Substitutions in a minibinder against a bacterial FkbM methyltransferase domain protein

The starting design was a 93-residue minibinder, two helices joined by a loop, lying along a mostly helical surface of a bacterial methyltransferase FkbM domain-containing protein.

Target sequence: MKLQQIPGKILEKILSRAFQLAAWDRTSLTKIHRRNDLQHIGTEYGGWVVPINLLDAQSICYCVGCGEDISFDLGLIDKFNCHVFAFDPTPRAIKYVKNMTLKNSQYHFFEVGLWEKEDKLKFYAPKNPSHVSHSLLNLQKTDNYIELKVKRLSQMMQENGHEKIDLLKLDIEGAEYKVIDSIIEDRIDIRIICVEFDECFNPIDNRYKTRVRSSVNNLLVNGYTMVYSQGKGNYTFVRTSRWQK

Starting binder: GRKELEELLKEFKRARKAFRDALDFLEALQEVVDETLVRAKKAIKEEDLRESGEEFYEAAEIDEKEIKEIYKETQEYLKLTEEIIKELEKELS

This is the structural model for those sequences.
Amino acid sequence: MKLQQIPGKILEKILSRAFQLAAWDRTSLTKIHRRNDLQHIGTEYGGWVVPINLLDAQSICYCVGCGEDISFDLGLIDKFNCHVFAFDPTPRAIKYVKNMTLKNSQYHFFEVGLWEKEDKLKFYAPKNPSHVSHSLLNLQKTDNYIELKVKRLSQMMQENGHEKIDLLKLDIEGAEYKVIDSIIEDRIDIRIICVEFDECFNPIDNRYKTRVRSSVNNLLVNGYTMVYSQGKGNYTFVRTSRWQK
Amino acid sequence: GRKELEELLKEFKRARKAFRDALDFLEALQEVVDETLVRAKKAIKEEDLRESGEEFYEAAEIDEKEIKEIYKETQEYLKLTEEIIKELEKELS
Repeated sequence: MKLQQIPGKILEKILSRAFQLAAWDRTSLTKIHRRNDLQHIGTEYGGWVVPINLLDAQSICYCVGCGEDISFDLGLIDKFNCHVFAFDPTPRAIKYVKNMTLKNSQYHFFEVGLWEKEDKLKFYAPKNPSHVSHSLLNLQKTDNYIELKVKRLSQMMQENGHEKIDLLKLDIEGAEYKVIDSIIEDRIDIRIICVEFDECFNPIDNRYKTRVRSSVNNLLVNGYTMVYSQGKGNYTFVRTSRWQK
Repeated sequence: GRKELEELLKEFKRARKAFRDALDFLEALQEVVDETLVRAKKAIKEEDLRESGEEFYEAAEIDEKEIKEIYKETQEYLKLTEEIIKELEKELS
């Protein structure tokens, strides 16, 4: 095939298609079931969108991974007069929460991380030491780590006397996939899941989109529907079918 | 001119990478869809998951068809792109 035999319009079509495929966000192909009661709670970057009609003063909310921003946690308490159980094992988060002068008996903070089992795991330092906290998955590819205590969600629930969760927020920088698997394995009754898949921002390799989609599909087949997506990697799910066994 | 051909070669090399990356992703995505179909079939057998399983099975079949169509189209574009790169390299040699 000679170059002179190829119309310029065909060359442009090939290049245009390549550009489309390069820009295609393959992590967000899931149908979104819109709701009229979606509201953003917390700061612009540290907040989350939740279906407010599903929450009330009796709601049990687990907020896992707070970093140095608990505006979402406090926003839930302010709006619903509910109890929030927050979990973060990292030194910067612990210092942040302790430095806040909280006189709120509805905010309960635990110095432990969430994982698929009880363990002590390596949490890796960020490339920039001024960053918020260490992460379980070495997303920024650093050599420094600390060992921090982690537990399975069902164990945390048992220790708090909870048989269900109304809202679970997962902002746990690399642990998302294993934690979601453990939740489904244990058939934990959770109505709302807010999750950020941190590999959408700091991928370990080229296969991260597949890992995200697999985790999303596992939720969908287990009775969840996606009600909100903020670009790629930040999702809100609602379980519309009650767990009957 | 030569400069225009060199820029065009650079553009088509970028396009080749995009098509190759898309094929790799679509192959990996097909594996996820296959696993999800197996899980959906199991969910259909459970009373409390049957409706979710049936809905997702139907959605996953639609996804599988789209994946196959895009994969075939992308293979065709990659083949043409590689031929165009070969001709551009001949013109510049």

At one end, binder F12, F19, Y77, L80 and I84 met a greasy strip that included target L11, I14, L15 and L21. Binder F25, A28 and L29 faced a basic patch of target R26, R207, K209 and R213, while the loop reached target R187 and W243. All structures and binding outcomes here were computed, and none was measured. The starting binder served as the first working design.

1. D48Q in the binder gave a likely better binder than the working design. In the loop, D48 had only grazed the target's C-terminal tail, whereas glutamine lay against target W243 and Q244 and hydrogen-bonded to the Q244 backbone. Its longer reach may have helped. D48Q was carried forward.

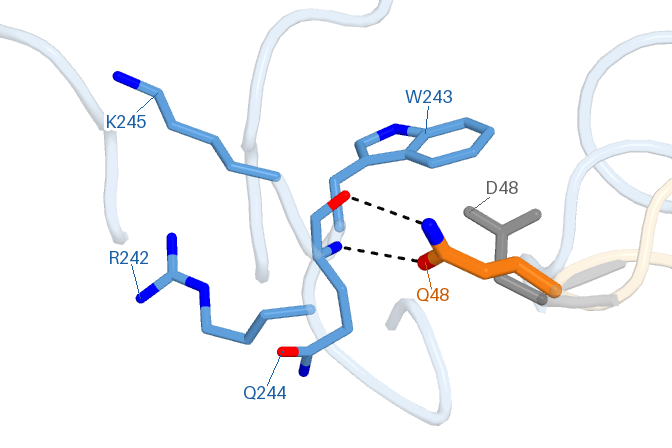
D48Q beside target R242, W243, Q244 and K245, with the old side chain gray, the new one orange and target residues blue. These views use one predicted model apiece and draw its polar contacts as dashes; some don't hold up in repeat predictions, and the text doesn't count them.

2. When L29F was introduced into the working design, predicted binding held steady. On helix 1, the ring kept leucine's contact with target R213 and added target L29, but binder A28 left target T210, perhaps offsetting the gain. The candidate was set aside.

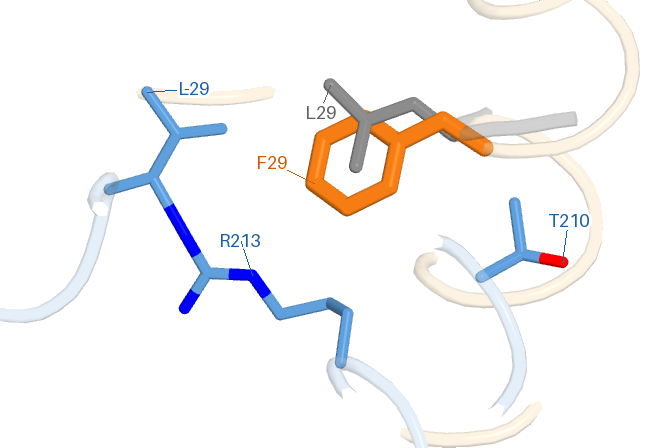
Binder L29F near target L29, T210 and R213.

3. Once L26V/Q48E was introduced, the modelled interaction weakened. V26 still met target W24. E48 retained target W243 and the backbone hydrogen bond but no longer packed against target Q244, and binder T36 lost target N217. Neither substitution could be blamed alone, and both were dropped.

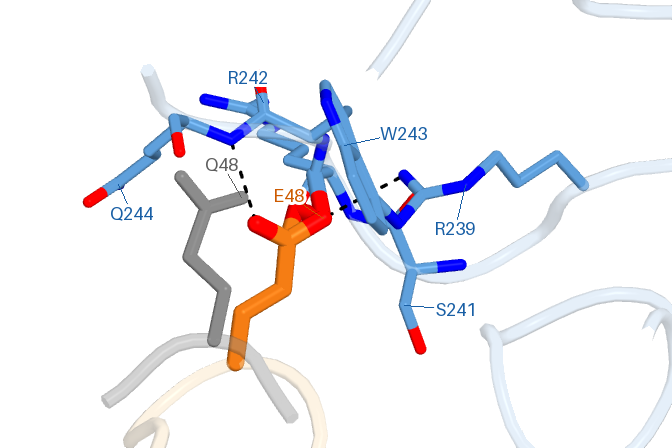
Q48E near target R242, W243 and Q244.

4. L29K/Y77F pushed predicted binding downward. K29 traded target R213 for target L29, and the salt bridge from binder D63 to target R213 disappeared. On helix 2, F77 kept target I14 and R17 and added target K13. A lysine amid positive charges was a plausible culprit, though it was not tested separately. Neither was kept.

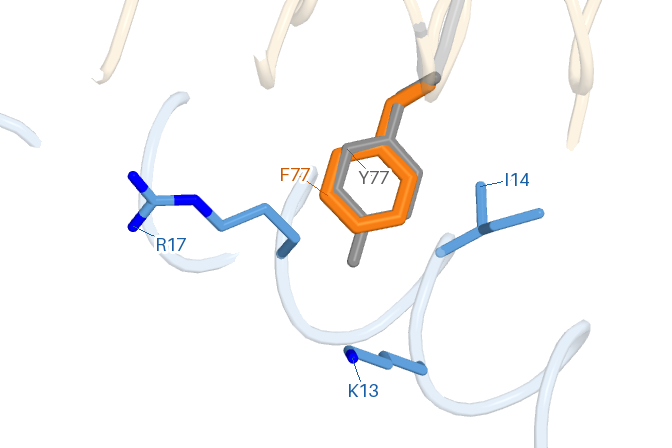
Y77F with target K13, I14 and R17.

5. F56T/A59Y made a likely better binder. On helix 2, F56 had covered target N217, L220 and V221, and the smaller threonine kept only V221, which binder R39 now also reached. A59 had lacked a steady partner, and tyrosine merely brushed target K31. These contacts did not readily explain the gain. Both substitutions joined the working design.

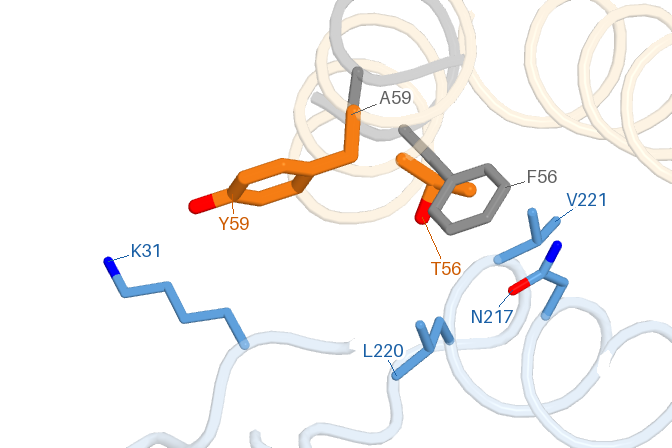
F56T/A59Y with target K31, N217, L220 and V221.

6. When A43S was introduced, computed binding declined sharply. Alanine had scarcely reached target V221, and serine made no lasting contact. Farther away, binder F25, D63 and I70 lost target K209, R213 and W24, respectively. Serine, more polar and less helix-favoring, may have unsettled the end of helix 1 and shifted the binder. A43 stayed.

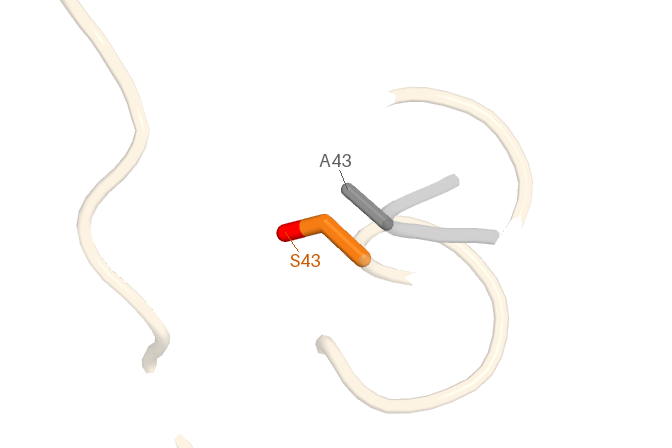
A43S, with the old binder laid onto the new pose and no target residue close enough to draw.

7. Once F25D/L29F/I70Q was introduced, the predicted interaction persisted about unaltered. D25 formed salt bridges with target R26 and K209, where F25 had offered only packing. F29 spread beyond target R213 to R26, K209 and T210, and Q70 met target W24 as isoleucine had. The apparent chemical fit brought no net gain, and the working design stood.

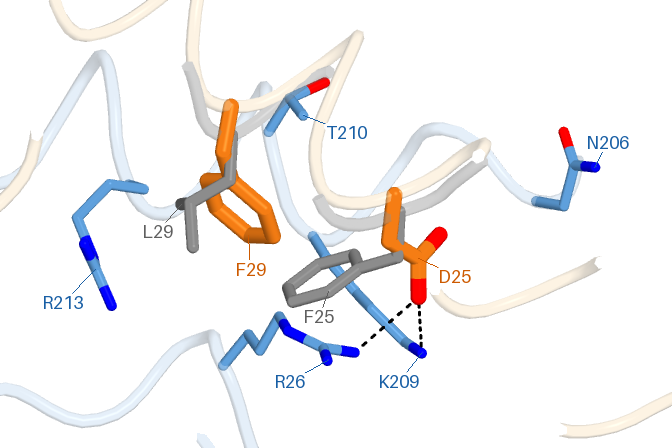
L29F and F25D among target R26, K209, T210 and R213.

8. Basically, the reversion Q48D moved predicted binding nowhere. Aspartate hydrogen-bonded to target Q244 but gave up glutamine's packing against target W243 and Q244. Glutamine's earlier advantage thus seemed to depend on the rest of the binder. Q48 was retained.

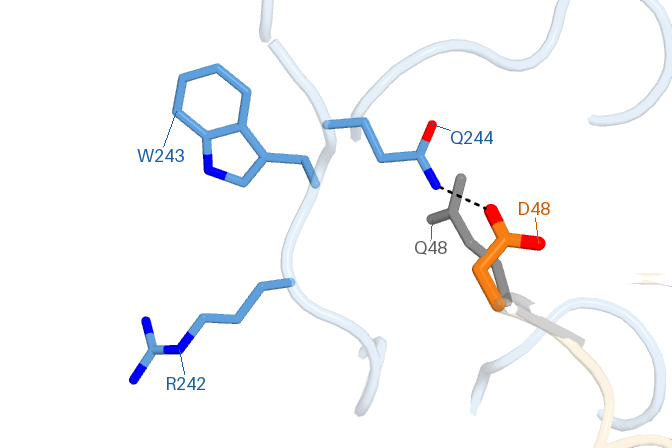
Q48D beside target R242, W243 and Q244.

9. T36Y/Q48H/E55L gave a likely far poorer binder. Y36 exchanged threonine's hydrogen bond to target N217 for one to the target S214 backbone, and packed more widely. H48 kept only target W243, and position 55 remained peripheral. Binder R39 lost target N218 and V221, and binder E46 lost its salt bridge to target R187, suggesting that the bulky tyrosine might have pried this end away. All three were dropped.

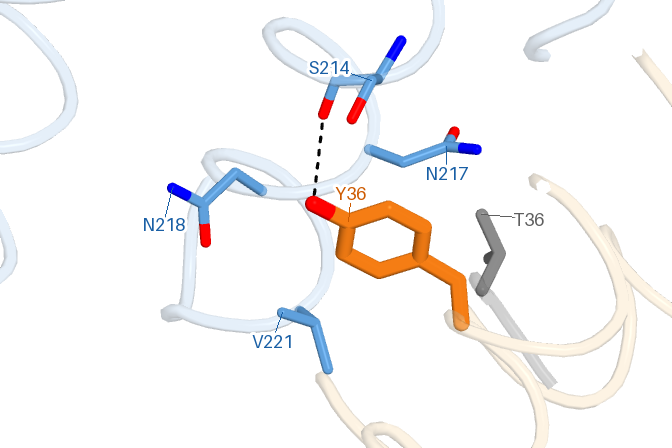
T36Y with target S214, N217, N218 and V221.

10. When F25D/A28G/L29F was introduced, predicted binding improved. D25 again paired with target R26 and K209, while F29 lay across target R26, K209, T210 and R213, where the long basic side chains offered a ring some nonpolar surface. G28 largely gave up alanine's contact with target R207, which formed a salt bridge with binder E31. Binder Y59 also gained target L29 and a hydrogen bond to the target T30 backbone. Candidate 7 had shared D25 and F29, so adding G28, retaining I70, or both may have made the difference. All three substitutions were carried forward.

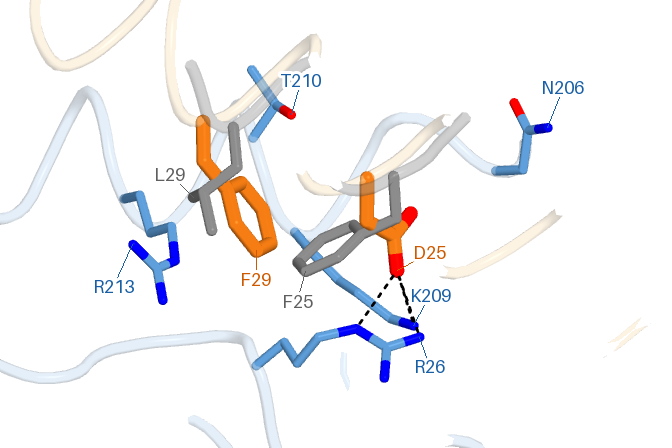
F25D and L29F facing target R26, K209, T210 and R213.

11. Once Y77L was introduced, the modelled interaction stayed much the same. Leucine kept target R17 but lost target I14, so the ring appeared dispensable, perhaps because binder F12, F19 and L80 still covered that residue. The working design kept Y77.

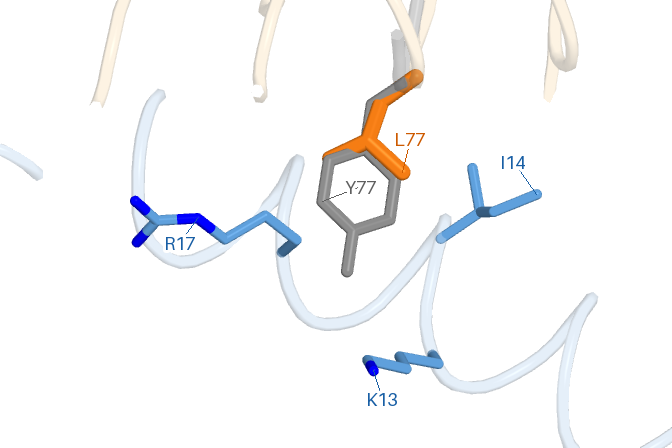
Y77L near target K13, I14 and R17.

12. A15V/E66R pushed predicted binding neither up nor down. The larger V15 settled against target A18 while binder A18 lost that same contact, apparently an even exchange. E66 had only skimmed target L29, and arginine found no steady partner. Neither was adopted.

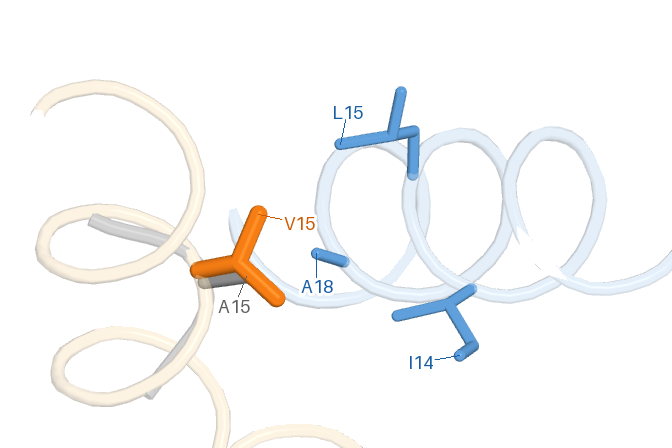
A15V beside target I14, L15 and A18.

13. S52Q/E87K produced a likely poorer binder. Q52 rested on target G223 but lost serine's hydrogen bond to the target V221 backbone. Binder T56 and Y59 also lost their backbone bonds to target L220 and T30. K87 engaged target M1, K2 and L3 more closely than glutamate had, so the cost more plausibly arose around position 52. The pair was discarded.

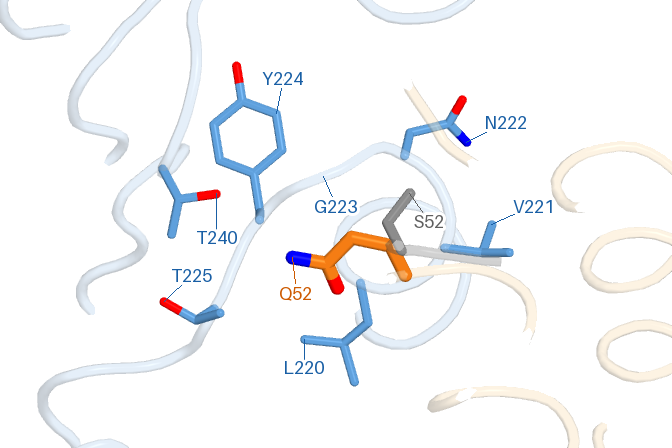
S52Q near target L220, V221, N222 and G223.

14. When L5R/F12Q/D25P was introduced, predicted binding fell steeply, and the binder could not be placed reliably. L5 had been marginal, but F12 had nestled among target L11, I14 and L15, and D25 had bridged target R26 and K209. Losing these side chains or kinking helix 1 with proline could each have contributed. None was kept.

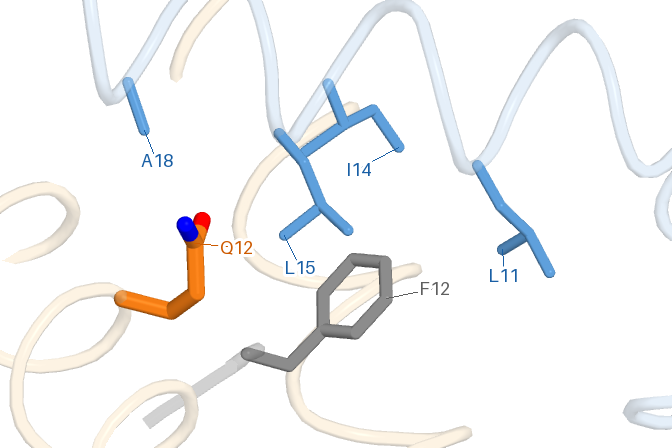
F12Q, laid onto the earlier design's pose, with target L11, I14, L15 and A18.

15. Once V32I/T56F/L80I was introduced, the computed interaction weakened. I32 kept target T210 and S214 but lost R213. F56 regained broad packing at the expense of threonine's hydrogen bond to the target L220 backbone, and I80 still met target I14. Binder E35 and T36 lost hydrogen bonds to target S214 and N217, so added bulk may have held the helices apart. The candidate was dropped.

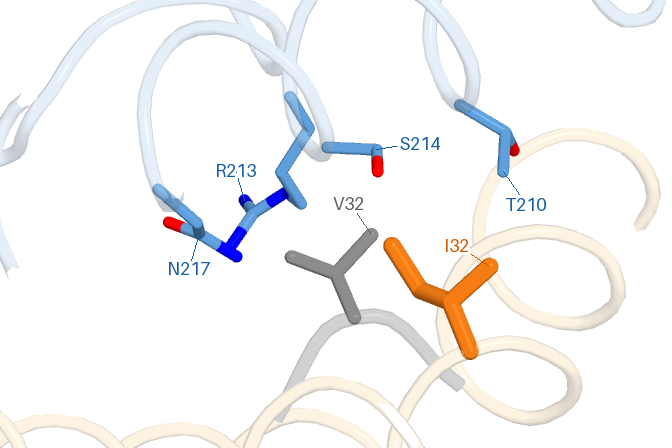
V32I with target T210, R213, S214 and N217.

16. D21I/A43I/I67K drove predicted binding far downward, leaving no trustworthy bound arrangement. The original residues had only grazed target R26, V221 and R213, respectively, so lost contacts explained little. Position 43 had already looked sensitive, and both charge changes made the binder more positive near target arginines, but the cause remained unresolved. None was carried forward.

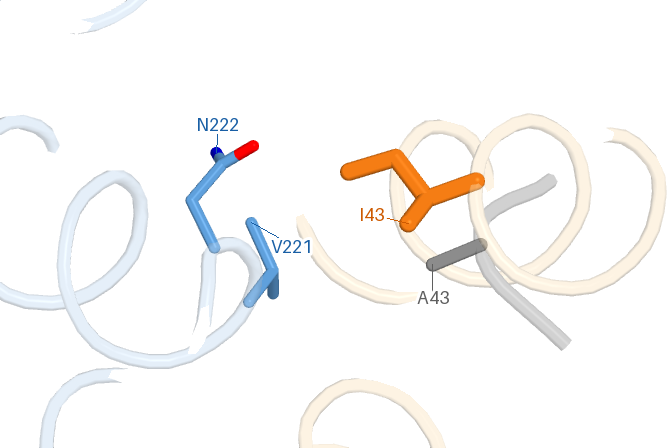
A43I near target V221 and N222.

17. F12N/F29L gave a likely poorer binder. The small, polar N12 hardly reached target L11 and L15 and lost I14. Binder L29 kept target R26 and R213 but lost K209 and T210, and binder Y59 slipped from target L29 and T30 to K31. Reduced aromatic packing probably mattered, although the two sites were not separated. Both phenylalanines stayed.

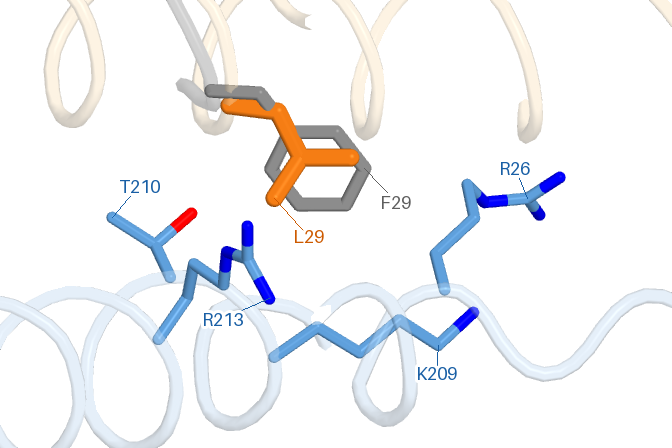
F29L among target R26, K209, T210 and R213.

18. When E91M was introduced, expected binding held steady. At the end of helix 2, methionine leaned on target L3, which glutamate had only brushed, and binder I84 joined it. Binder Y59 lost target L29 and its bond to the target T30 backbone, possibly cancelling the benefit. E91 was retained.

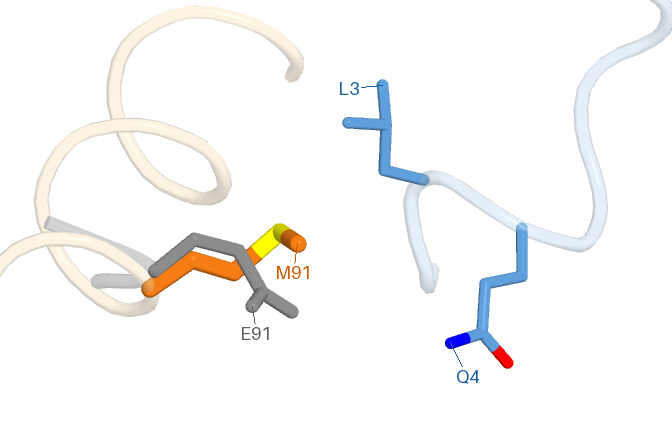
E91M beside target L3 and Q4.

The best design overall was candidate 10, carrying F25D/A28G/L29F/D48Q/F56T/A59Y. It was predicted to bind far better than the start, with a confidently modelled interface.

Final binder: GRKELEELLKEFKRARKAFRDALDDLEGFQEVVDETLVRAKKAIKEEQLRESGEETYEYAEIDEKEIKEIYKETQEYLKLTEEIIKELEKELS

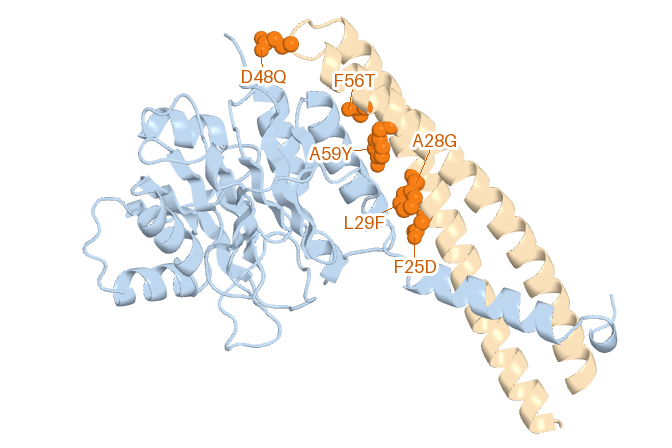
The whole final complex, with the target pale blue, the binder pale orange and side chains that differ from the start as orange spheres.

The predictions favored large nonpolar side chains, as at binder F12 and F19, over the target's strip from L11 to L21. At the basic patch they favored acids at binder 25, 31 and 63, paired with target R26, K209, R207 and R213, around an aromatic ring at 29. The D25/F29 pair gained only in the candidate that also had G28 and I70. Along target N217 to V221, the preferred design used small hydrogen-bonding residues, binder T36, S52 and T56, with Y59 reaching target T30 and loop residues E46 and L49 holding target R187 and W243.

Binder positions 15, 48, 66, 77 and 91 tolerated at least one alternative. The clearest single change to avoid was replacing A43 with serine. On evidence from combined substitutions, the predictions also disfavored polar residues at 12, proline within helix 1, added positive charge facing the basic patch, and extra bulk at 32, 36, 52 and 56.